Interviewer: The target is nonribosomal peptide synthetase ecdA, possibly just one domain of it: MTPMEEFSTFTWMDLSEPPEWNDVEACIKFLGEKGVVIDDVKCFDQVTNLKRFTERCNRDEEFSGLQVHQKWTKYFEKAKSIACYLELLNIAQFVFALSSHNANVERVSH

The starting nanobody, numbered sequentially along its chain, is: DVQLVESGGGLVQPGGSLRLSCAASESEFSRKNMAWYRQGPGEQRELVAVIFSSGRPGYADSVKGRFTISRDNAKNMVYLLMSNLRPEDTAVYYCNRGANGPWGQGTQVTVSS

Designer: Every structure and binding outcome here comes from prediction, and nothing is measured.

Interviewer: What does Tyr59Gly do in the binder's CDR2?

Designer: The modelled interaction gets stronger. Tyrosine only grazes the target's Val41, as does glycine, but the binder's Asp61 gains a salt bridge to the target's Lys42. Removing the ring may let this stretch settle more favorably. This becomes the current lead.

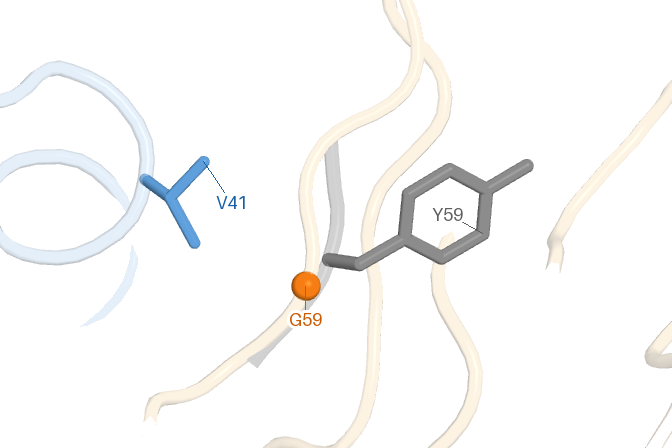
Tyr59Gly beside the target's Val41, with the old side chain gray, the new one orange and target residues blue. The close-ups each come from a single predicted structure, whose polar contacts are dashed; a bond that most other predictions lack is treated as absent in the text.

Interviewer: How about Ala35Arg in CDR1 with Arg56Lys in CDR2?

Designer: That candidate is a far poorer predicted binder, with no reliable docking position. Ala35 lightly touches the target's Phe44, where arginine may be too bulky. Arg56 forms a salt bridge with the target's Asp40, and lysine keeps the charge but changes reach and geometry. Either edit could be responsible.

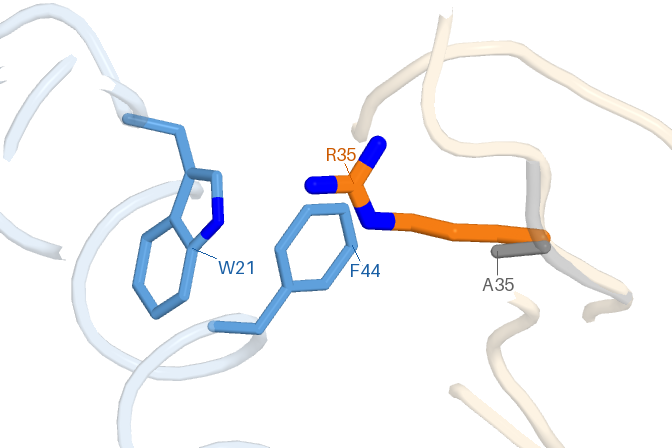
Ala35Arg near the target's Trp21 and Phe44, with the candidate laid onto the earlier pose.

Interviewer: And Ser54His in CDR2 with Gly101Ser in CDR3?

Designer: The pair is predicted to be helpful. Ser54 has no lasting contact, whereas the longer histidine hydrogen-bonds to the target's Glu25. Position 101 makes no consistent contact either way. That suggests histidine matters more, though the edits come together. Both enter the current lead.

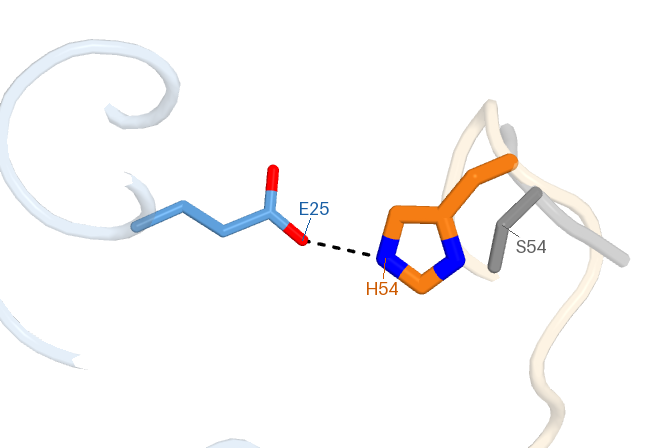
Ser54His with the target's Glu25.

Interviewer: What comes of Ala35Asn with Phe52Asn?

Designer: The modelled interaction gets much weaker, and the binder's placement becomes uncertain. Its Phe52, in CDR2, normally rests against the target's Trp21, Asp40 and Phe44. Both edits put polar amides beside this largely aromatic patch, which probably suits them poorly.

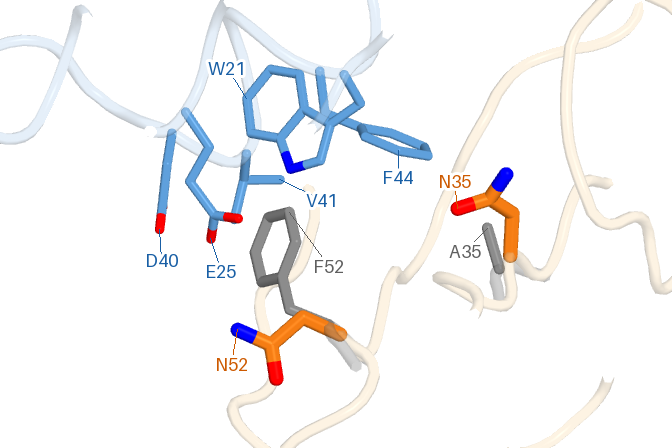
Phe52Asn and Ala35Asn overlaid on the earlier pose, near the target's Trp21, Asp40 and Phe44.

Interviewer: What about Phe52Arg alone?

Designer: It is predicted to be very harmful, leaving no trustworthy pose. Arginine could in principle pair with the target's Asp40, but a flexible, charged chain seems a poor substitute for a hydrophobic ring against Trp21 and Phe44. This isolates the binder's position 52 as sensitive.

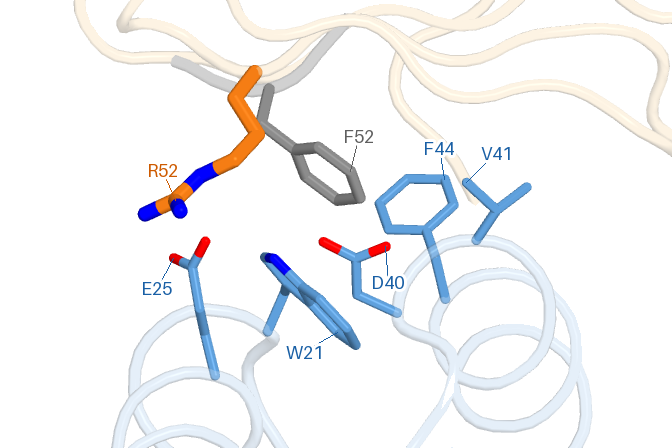
Phe52Arg overlaid on the earlier pose, near the target's Trp21, Asp40 and Phe44.

Interviewer: How does Asn100Tyr fare in CDR3?

Designer: It is predicted to be harmless, with no real gain. Asparagine brushes the target's Lys51, and tyrosine lies more fully against it. Extra contact doesn't necessarily improve a design, and the current lead keeps Asn100.

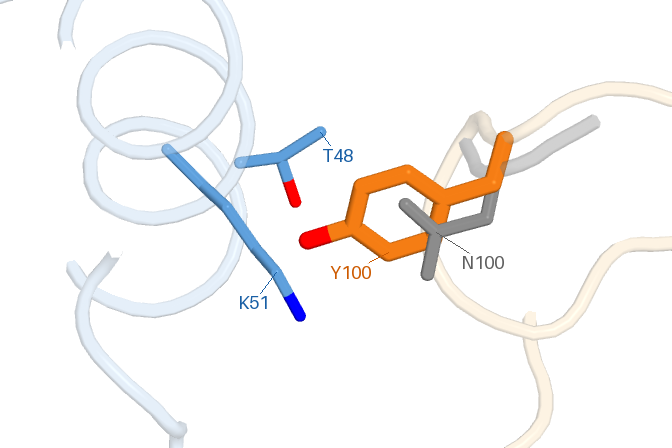
Asn100Tyr beside the target's Thr48 and Lys51.

Interviewer: Take Phe52His with Arg97Leu in CDR3.

Designer: This is a much poorer predicted binder, without a dependable placement. Histidine keeps a ring, but a smaller, more polar one that may fit the target's Trp21 and Phe44 less well. Arg97 has no stable target contact in the current lead, yet its replacement could also contribute.

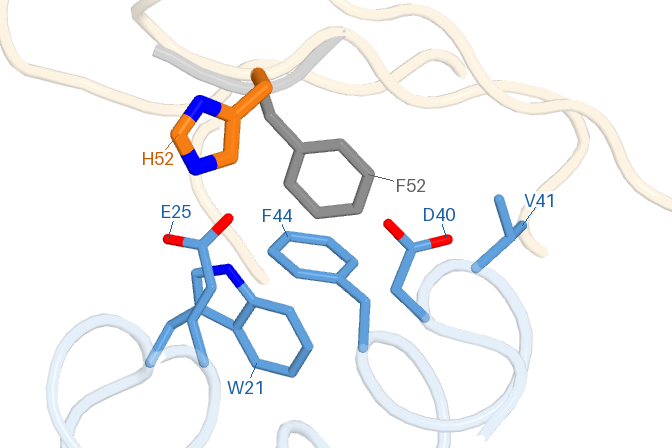
Phe52His overlaid on the earlier pose, near the target's Trp21, Asp40 and Phe44.

Interviewer: What happens with His54Ser and Gly58Ala, both in CDR2?

Designer: The modelled interaction weakens sharply. Serine gives up the hydrogen bond to the target's Glu25. Glycine skims the target's Val41, and alanine skims Asp40 too. Other contacts shift: the binder's Val50 loses its packing with Val41 and Phe52 with Asp40, while its Leu47 gains Val41 and Arg56 forms a salt bridge with Glu25. The added methyl may nudge the binder out of position, but I can't separate that from losing histidine.

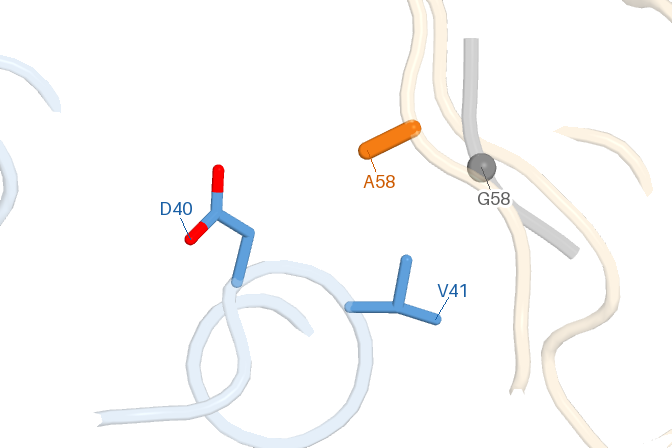
Gly58Ala beside the target's Asp40 and Val41.

Interviewer: And restoring tyrosine with Gly59Tyr?

Designer: The prediction is that it's very harmful. Both residues make only glancing contact with the target's Val41, so contacts don't explain the drop. It does agree with the earlier preference for glycine.

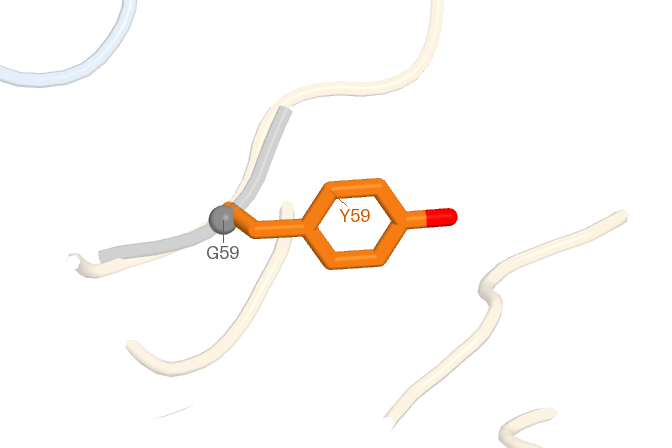
Gly59Tyr, with no target residue close enough to be drawn.

Interviewer: What does Arg97Gly do?

Designer: It makes a poorer predicted binder. Neither residue holds a contact with the target, but the neighboring Gly98 loses its backbone hydrogen bond to the target's Thr48. Arginine may help shape CDR3, while glycine would loosen it.

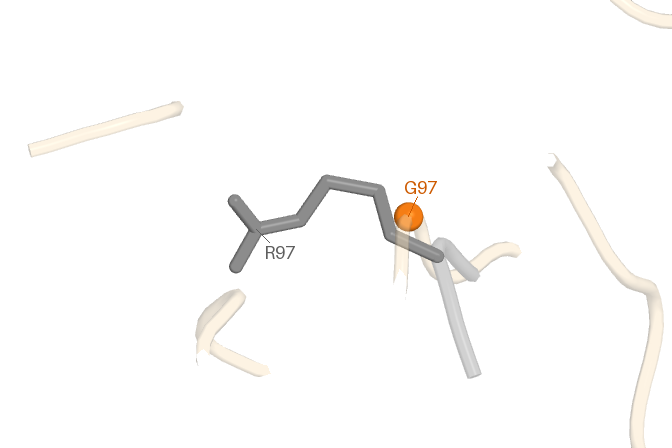
Arg97Gly, with no target residue near enough to be shown.

Interviewer: How about Phe52Ile with Gly58Asn?

Designer: The modelled interaction is far weaker, with no credible pose. Isoleucine is hydrophobic but lacks a flat face for the target's Trp21 and Phe44. Asparagine adds bulk where glycine sits by the target's Val41. Either could upset the fit.

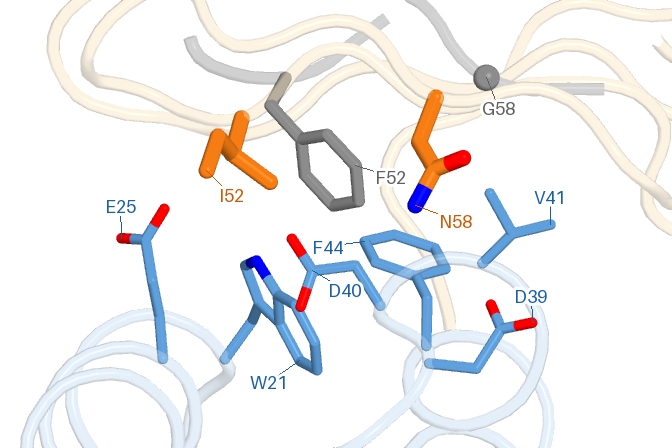
Phe52Ile and Gly58Asn near the target's Trp21, Asp40, Val41 and Phe44.

Interviewer: And Arg56Ile by itself?

Designer: That edit is predicted to be very harmful. The salt bridge with the target's Asp40 disappears, and the binder docks differently, with isoleucine just reaching the target's Pro3. I infer that arginine's charge and shape help orient the binder.

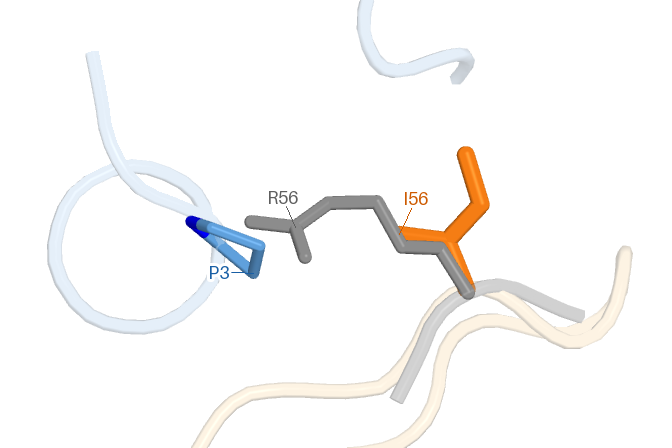
Arg56Ile near the target's Pro3, with the old binder laid onto the new pose.

Interviewer: What follows from Ala99Asp with Asn100Ile in CDR3?

Designer: Together they give a better predicted binder. Ala99 has a backbone hydrogen bond to the target's Arg52, while aspartate instead forms a salt bridge with the target's Lys51. Position 100 loses its light touch on Lys51, and the binder's Gly98 loses its bond to the target's Thr48. An acid suits this positive patch and plausibly outweighs those losses, though it isn't tested alone. Both edits join the current lead.

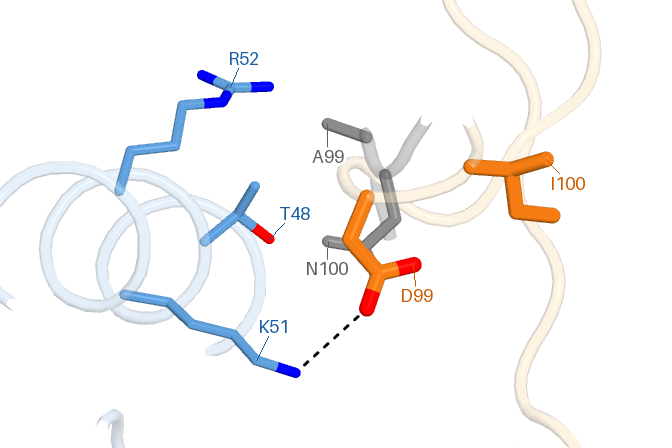
Ala99Asp and Asn100Ile near the target's Thr48, Lys51 and Arg52.

Interviewer: How does Arg97Ser compare?

Designer: The modelled interaction gets weaker. Arginine now grazes the target's Phe44 and Thr48, and serine reaches only Phe44. That is little contact to lose, so, as with glycine, reduced support for the loop may be the cause.

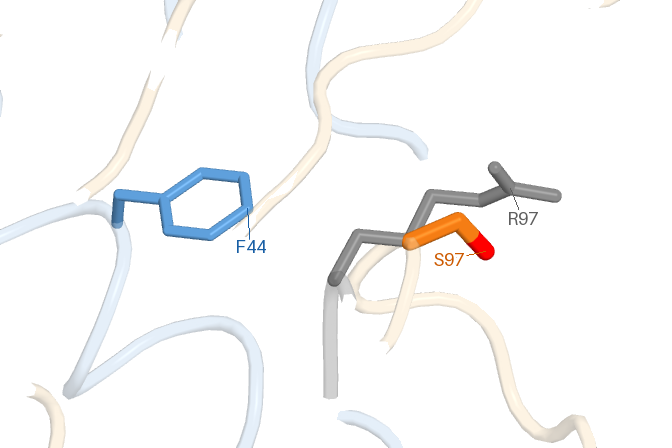
Arg97Ser beside the target's Phe44.

Interviewer: What about Glu28Asp in CDR1 with Gly59Tyr?

Designer: The combination is predicted to be harmful. Neither acid at 28 engages the target, and position 59 still only brushes the target's Val41. The contacts offer no explanation, but tyrosine is the likelier cause given its earlier showing alone.

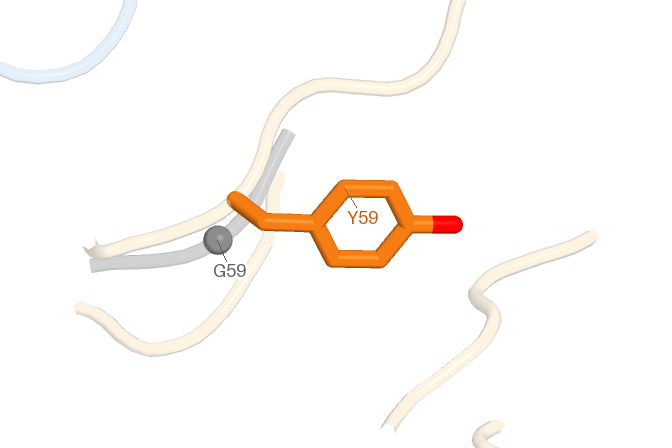
Gly59Tyr, with no target residue within drawing range.

Interviewer: And Phe52Ile with Gly98Ile?

Designer: Predicted binding gets much weaker, and no pose is convincing. The ring against the target's Trp21 and Phe44 is gone. In the current lead, Gly98 hydrogen-bonds through its backbone to the target's Arg52, and a branched side chain might obstruct that approach. Their separate effects are unknown.

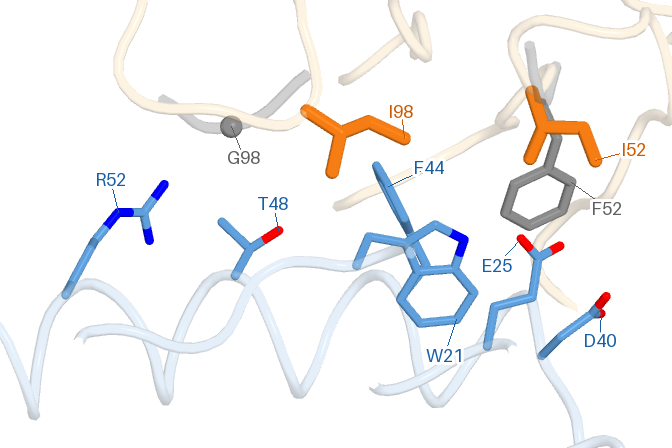
Phe52Ile and Gly98Ile overlaid on the earlier pose, near the target's Trp21, Phe44, Thr48 and Arg52.

Interviewer: Which design comes out best overall?

Designer: The one carrying Ser54His, Tyr59Gly, Ala99Asp, Asn100Ile and Gly101Ser. It is a far better predicted binder than the start, though confidence in its interface is moderate.

Its sequence is: DVQLVESGGGLVQPGGSLRLSCAASESEFSRKNMAWYRQGPGEQRELVAVIFSHGRPGGADSVKGRFTISRDNAKNMVYLLMSNLRPEDTAVYYCNRGDISPWGQGTQVTVSS

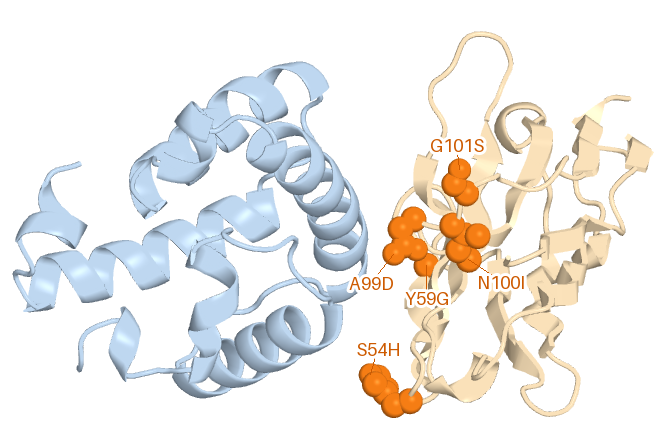
The whole final complex, with the target pale blue, the binder pale orange and side chains that differ from the start as orange spheres.

Interviewer: So what does this target want from a binder?

Designer: The predictions favor close packing on its helical surface around Trp21, Val41 and Phe44. The binder's Phe52 is central, and every candidate replacing it fares far worse, although only arginine is tried alone. Alongside it, the binder's Val50 meets Val41 and Phe44, its Asn33 meets Phe44, and its Leu47 meets Asp45.

Around that patch, they favor matched polar partners: the binder's Arg56 for the target's Asp40, His54 for Glu25, Asp61 for Lys42 and Asp99 for Lys51, with Gly98's backbone meeting the target's Arg52. Asp61 also sits near the target's Asp39, a possible source of repulsion.

On the binder, they favor glycine over tyrosine at 59 and keeping arginine at 97, despite little direct contact. Avoid losing the ring at 52 or the arginine at 56. Be wary, too, of enlarging Ala35, Gly58 or Gly98, though that evidence comes only from paired edits.